# Reading a nanobody interface on a PemK/MazF family toxin

A tryptophan sits on a β-strand of our target, a type II toxin-antitoxin system PemK/MazF family toxin from Candidatus Microthrix sp. Around it lie valines, charged side chains and a serine-rich loop. The binder is a nanobody, numbered sequentially along its chain rather than by an antibody scheme.

Target: MIARGRIWWTRLDKVRPAVIVSSDDVCDLEFWQIHVAPITSAAWHEDFPASVPVRLVEVSSSSYVSTLDTQLVARSHLVEHIGQLSSVEMQAVDAALRSVLGL

Starting nanobody: QVQLQESGGGLVQAGSSLRLACAATGSIDDIIKMGWYRQAPGKQRGMVAIISSEGFIKYADSVKGRFTISRDNAKNTVYLQMNSLKPEDTATYYCHARIVNEVGGELIAEDYWGQGTQVTVSS

Co-folded model of the target and the binder:
């Protein structure tokens, strides 16, 4: 299921979790690539407003969506669906994306 | 085509330490996660510790603070440092990996298991 807010194991530089940040309209376009934001455990993300804390079921409580590191990936790089961000978490991601893009 | 080889088990006294290792070999494109599960006689196999490709770690409550999982990415090897061992830790310890390979033009994730290594903790 490829939709905004869905979390996937995604092949980037390596296979890591990432959340889909493309709109649902873009997700519905078969030929179009998908923008994702990687999820990381790196502590230096804690102090930056572009790093949004999120909860992953398979990991410790220290997980962050990195909105400065959004990447365009082919749909074939989406390996395995993990879950979905809550509406509160996705609202925070939306706010961070607007901030980093000057919107 | 993927093999997991565990090592480091044995018989130790309570309070001792052991270090388990598991090396993954064969056709490996990407590893999503590796970890350790254990099964005592008459019990179901349960998660002990998992480490993901991004370095995310999860522990079973019963081992938090005593066990530490780590990984050597260059060797596709995961380690479990087991400190302050208790008789309740006695079990067969199994290595697990979820590995992605390209098969027929598709990325396929599959689970692999080792044959197990015995850990026995005497009081």
């Amino acid at each position: 299921m490829i939709a905004r807010g869905r979390i996937w194991w995604t092949r980037l530089d390596k296979v890591r979790p990432a959340v889909i940040v493309s709109s649902d309209d873009v997700c519905d376009l078969e030929f179009w690539q998908i923008h994702v934001a990687p999820i990381t455990s790196a502590a230096w993300h804690e102090d930056f407003p572009a790093s949004v804390p999120v909860r992953l079921v398979e990991v410790s409580s220290s997980s962050y969506v990195s909105t400065l590191d959004t990447q365009l990936v082919a749909r074939s790089h989406l390996v395995e669906h993990i879950g979905q961000l809550s509406s509160v978490e996705m609202q925070a991601v939306d706010a961070a994306l607007r901030s980093v893009l000057g919107l | 085509q993927v093999q997991l080889q565990e090592s480091g088990g044995g018989l130790v006294q309570a309070g001792s330490s052991l270090r388990l290792a598991c090396a993954a070999t064969g056709s490996i494109d990407d590893i999503i996660k590796m970890g350790w599960y254990r099964q005592a006689p008459g019990k179901q196999r349960g998660m002990v510790a998992i480490i993901s490709s991004e370095g995310f770690i999860k522990y079973a409550d019963s081992v938090k603070g005593r066990f530490t999982i780590s990984r050597d990415n260059a060797k596709n090897t995961v380690y479990l440092q087991m400190n302050s061992l208790k008789p309740e830790d006695t079990a067969t310890y199994y290595c697990h990996a979820r590995i992605v390979n390209e098969v027929g033009g598709e990325l396929i994730a599959e689970d692999y298991w080792g044959q197990g290594t015995q850990v026995t903790v005497s009081s």

All structures and binding effects here are computed and would need experiments to confirm them. Each variant edits the nanobody and is compared with the working design, the best one so far.

## 1. I32→Y

I32→Y has no predicted effect on binding. In CDR1, isoleucine touches only the target's W9. Tyrosine also reaches the target's V15 and V79 and hydrogen-bonds to its E80, but these extra contacts bring no clear gain, so isoleucine stays.

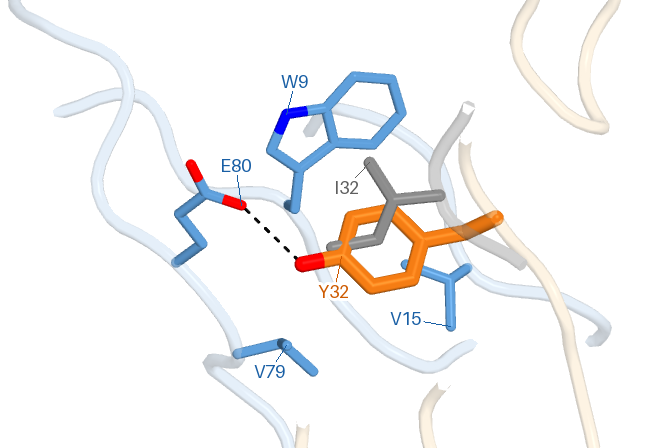
I32→Y beside W9, V15, V79 and E80, with the old side chain gray, the new one orange and target residues blue. These views use one predicted model apiece and draw its polar contacts as dashes; the text goes by what most predictions agree on, which may be fewer bonds.

## 2. S53→E + F56→Y

Should S53→E + F56→Y be made in CDR2, predicted recognition will continue essentially unaltered. Glutamate trades serine's hydrogen bonds for a salt bridge with the target's K14, while the binder's E54 loses its salt bridges. Tyrosine leaves phenylalanine's pocket, lined by the target's P17, I39, L56 and V59, for the stretch from E58 to S60. Gains and losses may cancel, and neither edit is kept.

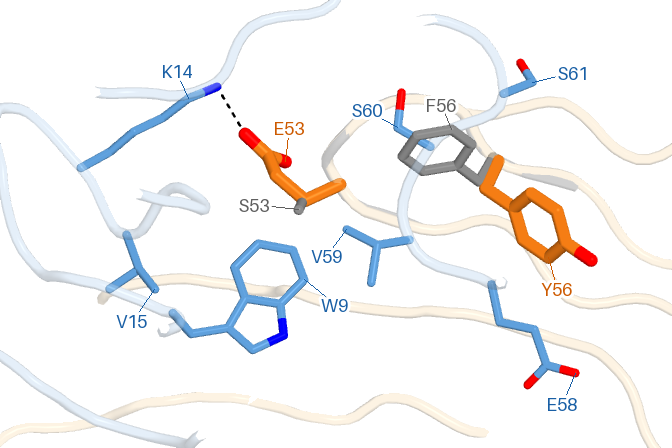
S53→E + F56→Y near target W9, K14, V15 and E58 through S61, with the old binder laid onto the new pose.

## 3. S52→M

Against the working design, the S52→M variant is predicted to bind much tighter. Serine in CDR2 touches only the target's W9, whereas methionine also reaches its E58 and V59. The long, flexible, nonpolar chain probably fills space that serine leaves empty. M52 joins the working design.

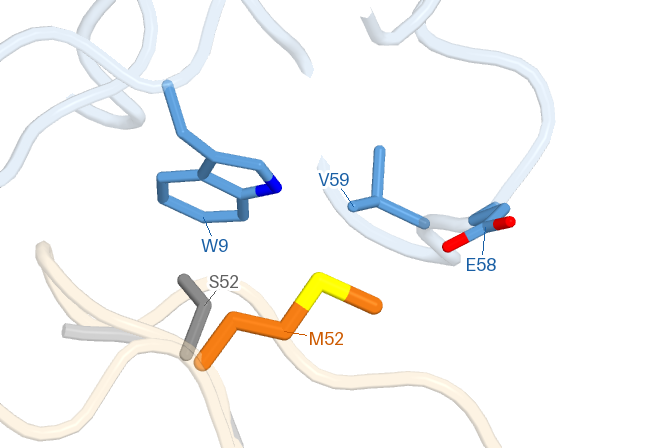
S52→M with target W9, E58 and V59.

## 4. I32→S

I32→S greatly weakens predicted binding. The variant has no reliable modelled pose, so its contacts cannot be read. A small polar residue plausibly cannot replace isoleucine's hydrophobic cover of the target's W9. Isoleucine stays.

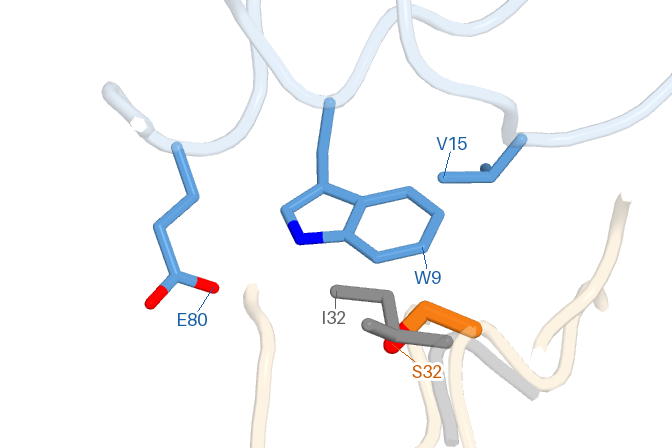
I32→S with target W9, V15 and E80.

## 5. I32→Y

Should I32→Y be made with M52 present, predicted recognition will improve. Tyrosine again extends from the target's W9 to V15, V79 and E80, and the binder's K33 gains contact with W9 and a salt bridge to E80. The contacts resemble those of variant 1 and do not fully explain the difference, but an edit's value evidently can depend on its neighbours. Y32 is carried forward.

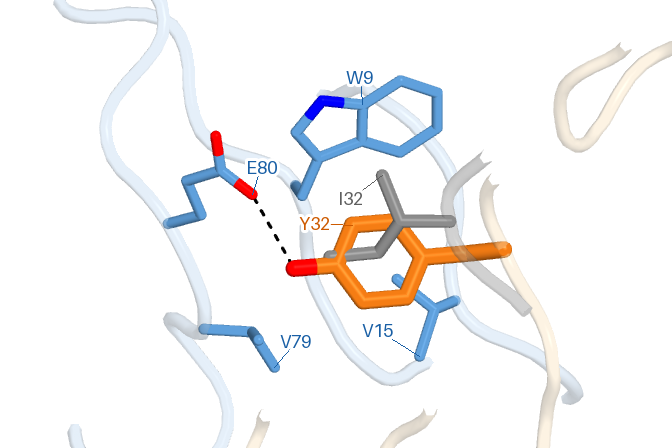
I32→Y with target W9, V15, V79 and E80.

## 6. D29→E

The D29→E variant and the working design are predicted to bind about equally. Aspartate in CDR1 has no stable target contact, and the longer glutamate only grazes the target's R11, probably too little to matter. D29 stays.

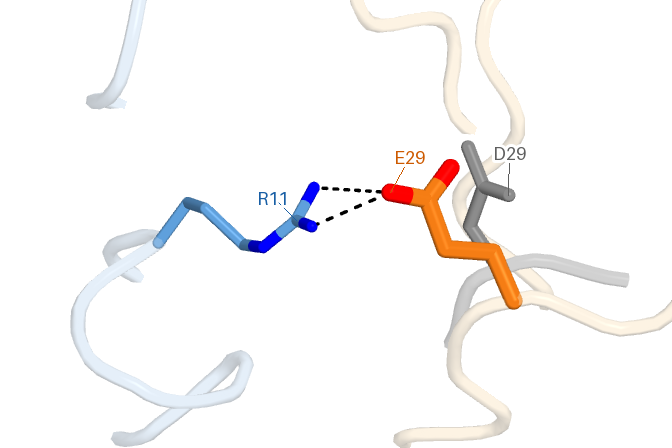
D29→E with target R11.

## 7. K33→E

K33→E weakens predicted binding. The CDR1 lysine lies against the target's W9 and forms salt bridges with its E58 and E80. Glutamate loses all of this and is presumably repelled by those acids. A new salt bridge from the binder's E102 to the target's R11 does not compensate, so K33 stays.

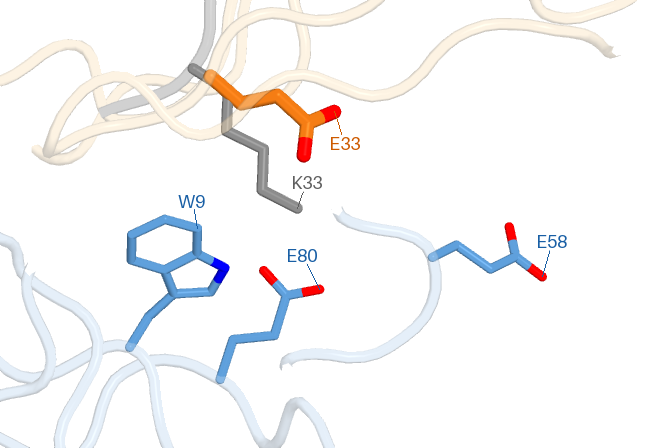
K33→E with target W9, E58 and E80.

## 8. S53→N

Should S53→N be made, predicted recognition will improve. Asparagine keeps serine's hydrogen bond to the backbone of the target's V15 and gives up contact with W9. Its amide may suit that bond better, though the contacts alone do not explain the gain. N53 is carried forward.

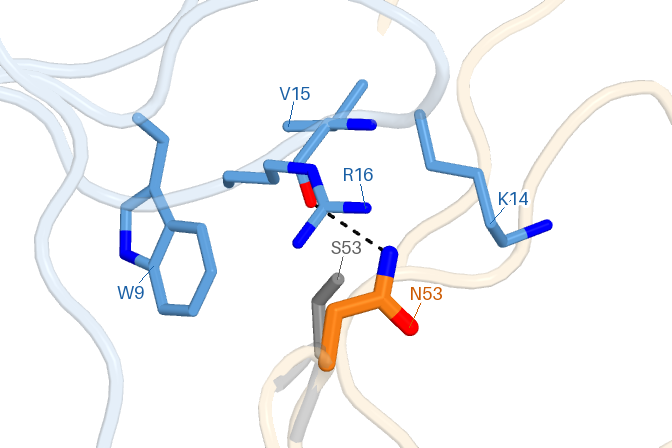
S53→N with target W9, K14, V15 and R16.

## 9. V103→I

The V103→I variant is predicted to bind about as well as the working design. Neither side chain at this CDR3 position makes lasting contact with the target, so the extra carbon probably has nothing to bury against. Valine stays.

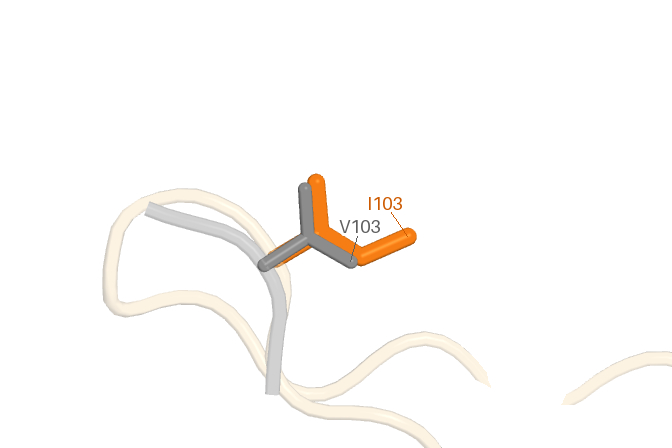
V103→I, with no target residue close enough to draw.

## 10. E54→Q

E54→Q weakens predicted binding. The CDR2 glutamate forms a salt bridge with the target's R16 and a hydrogen bond with its T40. Glutamine still rests against R16 and adds contact with P17, but loses both polar links. Because the shapes are so similar, the missing charge is the likely cause. E54 stays.

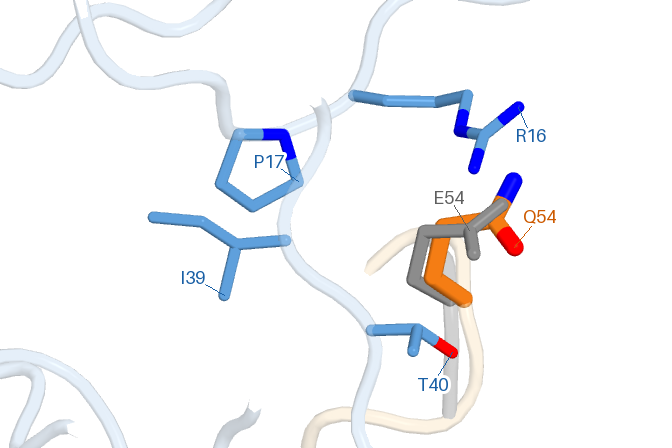
E54→Q with target R16, P17, I39 and T40.

## 11. N53→D

Should N53→D be made, predicted recognition will deteriorate sharply. Aspartate gains a salt bridge with the target's K14 but loses the hydrogen bond to the V15 backbone. Unlike asparagine, it cannot donate a side-chain hydrogen bond, which may matter here, although E53 was tolerated alongside Y56 in an earlier design. N53 stays.

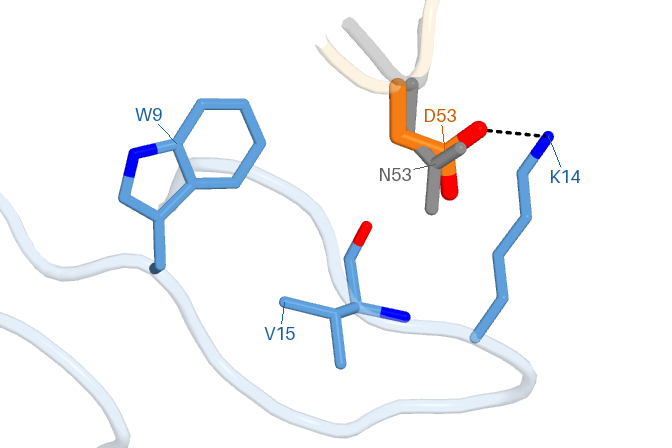
N53→D with target W9, K14 and V15.

## 12. Y32→I

Against the working design, the Y32→I variant is predicted to bind more weakly. Isoleucine retains the target's W9 and V15 but reaches neither V79 nor E80, and the binder's K33 also loses its bridge to E80. This reversal supports variant 5, and Y32 stays.

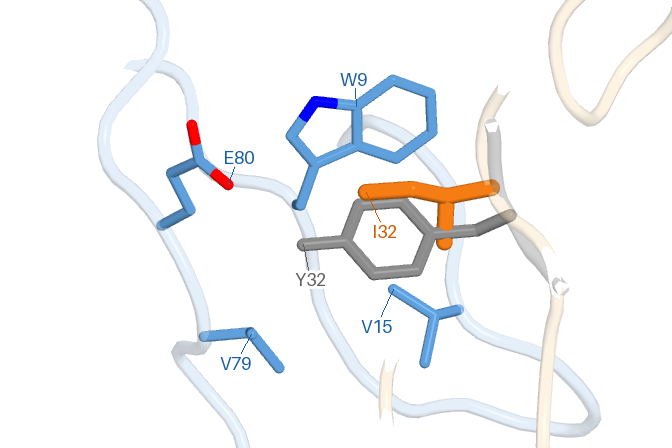
Y32→I with target W9, V15, V79 and E80.

## 13. R98→Q

R98→Q weakens predicted binding. The CDR3 arginine forms a salt bridge with the target's E80, which the shorter, neutral glutamine only brushes. E80 appears to favor a positive partner here even with the binder's K33 and Y32 nearby. R98 stays.

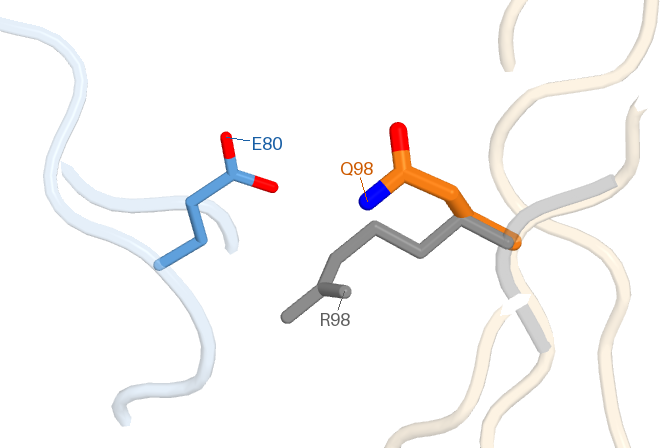
R98→Q with target E80.

## 14. L107→Y

Should L107→Y be made in CDR3, predicted recognition will remain much the same. Both side chains lie against the target's R11 and H77, and the variant adds a main-chain hydrogen bond with its S76. This spot seems to accept either bulky residue, and leucine stays.

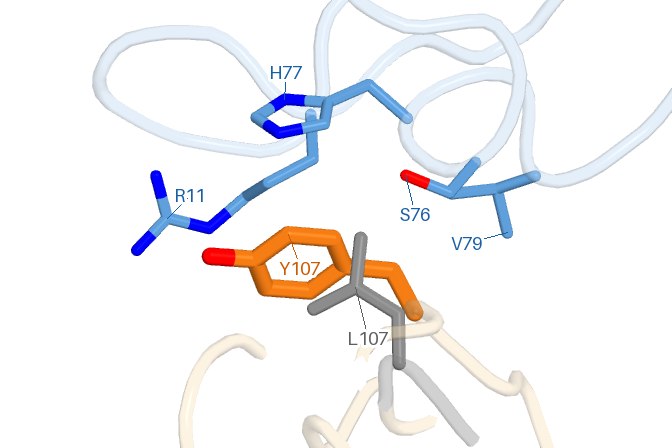
L107→Y with target R11, S76, H77 and V79.

## 15. N53→R

Against the working design, the N53→R variant is predicted to bind far more weakly. Arginine loses the bond to the target's V15 backbone and finds no stable partner. The nanobody shifts, and its D30, K33 and E54 lose contacts too. A long cation probably fits poorly beside the target's K14 and R16. N53 stays.

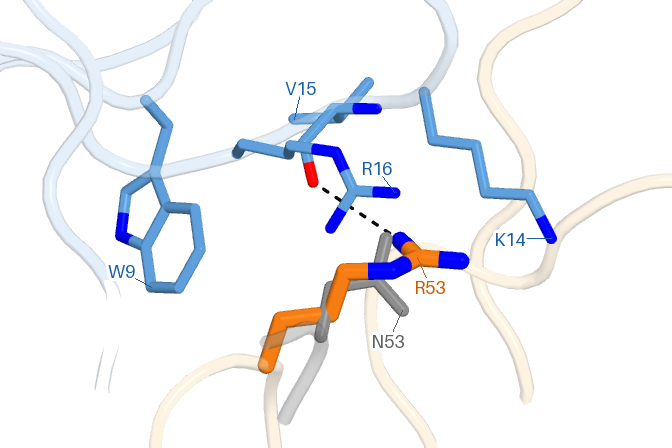
N53→R with target W9, K14, V15 and R16.

## 16. K58→N

K58→N has little or no predicted effect on binding. The binder's CDR2 lysine touches the target's E58 without forming a salt bridge, so its charge may contribute little. Asparagine keeps that contact and hydrogen-bonds to the same residue's backbone. Lysine stays.

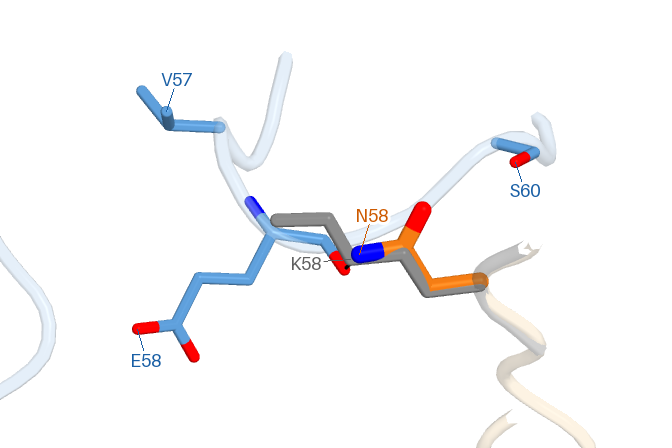
Binder K58→N with target V57, E58 and S60.

## 17. Y32→W

Should Y32→W be made, predicted recognition will deteriorate greatly. Tryptophan touches the same target residues, W9, V15, V79 and E80, but makes no hydrogen bond to E80. The binder's V100 also loses contact with V79, suggesting that the larger ring crowds the site. Y32 stays.

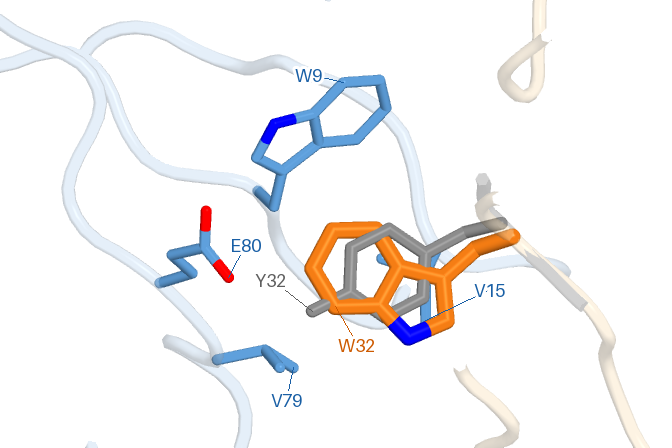
Y32→W with target W9, V15, V79 and E80.

## 18. Y32→I + I57→T

Against the working design, the Y32→I + I57→T variant is predicted to bind far more weakly. Isoleucine again loses the target's V79 and E80, while threonine in CDR2 keeps a main-chain hydrogen bond with its S60. The drop exceeds that of Y32→I alone, so threonine may add a cost that its contacts do not explain. Neither edit is kept.

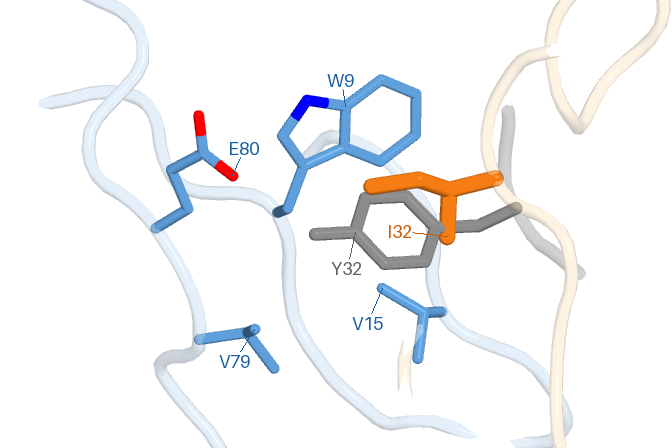
The Y32→I edit with target W9, V15, V79 and E80.

## 19. I57→W + V103→I

I57→W + V103→I improves predicted binding. The binder's I57 offers only a main-chain hydrogen bond to the target's S60. Tryptophan lies against both S60 and S61, and the main-chain bonding extends to S61. I103 still makes no lasting contact and was neutral alone, so tryptophan is the likely source of the gain. Both edits are kept.

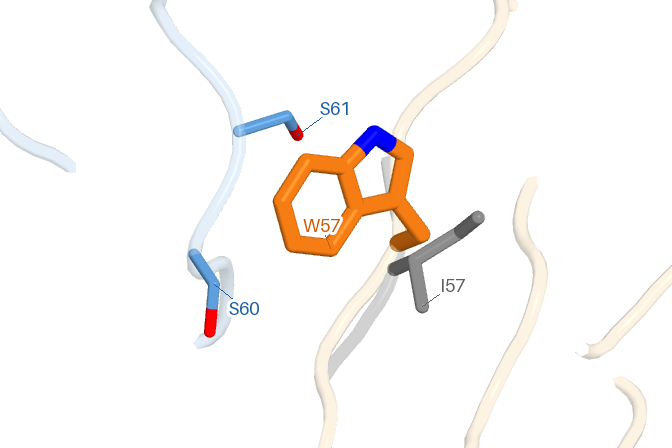
The I57→W edit with target S60 and S61.

## What this target wants

Variant 19 is the best design overall, carrying I32→Y + S52→M + S53→N + I57→W + V103→I. Its interface is modelled with confidence, and it is predicted to bind much better than the starting nanobody.

Final nanobody: QVQLQESGGGLVQAGSSLRLACAATGSIDDIYKMGWYRQAPGKQRGMVAIIMNEGFWKYADSVKGRFTISRDNAKNTVYLQMNSLKPEDTATYYCHARIVNEIGGELIAEDYWGQGTQVTVSS

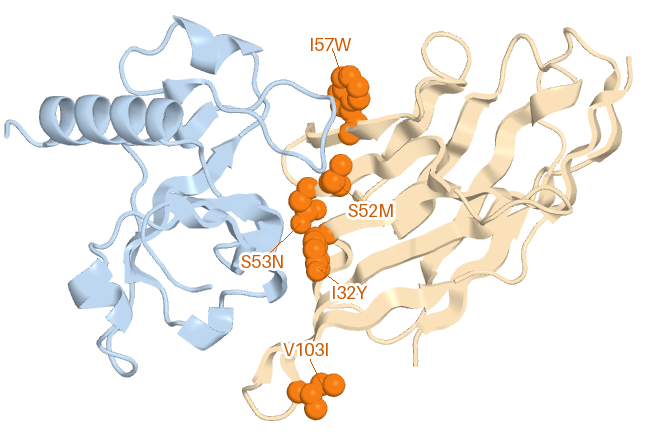
The final complex, with the target pale blue, the binder pale orange and side chains that differ from the start as orange spheres.

The predictions favor hydrophobic cover around the target's W9, with methionine at binder position 52 and, once that is present, tyrosine at 32, whose hydroxyl reaches the target's E80. They favor complementary charges: binder K33 and R98 facing the target's E58 and E80 patch, and binder E54 facing its R16. Position 53 does best with a neutral amide at the target's V15 backbone, and 57 with a broad aromatic against its serine loop. Binder F56 fills a largely hydrophobic pocket, though it is never edited alone.

Binder positions 29, 58, 103 and 107 tolerate the substitutions tried. The predictions argue against serine or tryptophan at 32, aspartate or arginine at 53, reversing the charge at 33, and removing it at 54 or 98.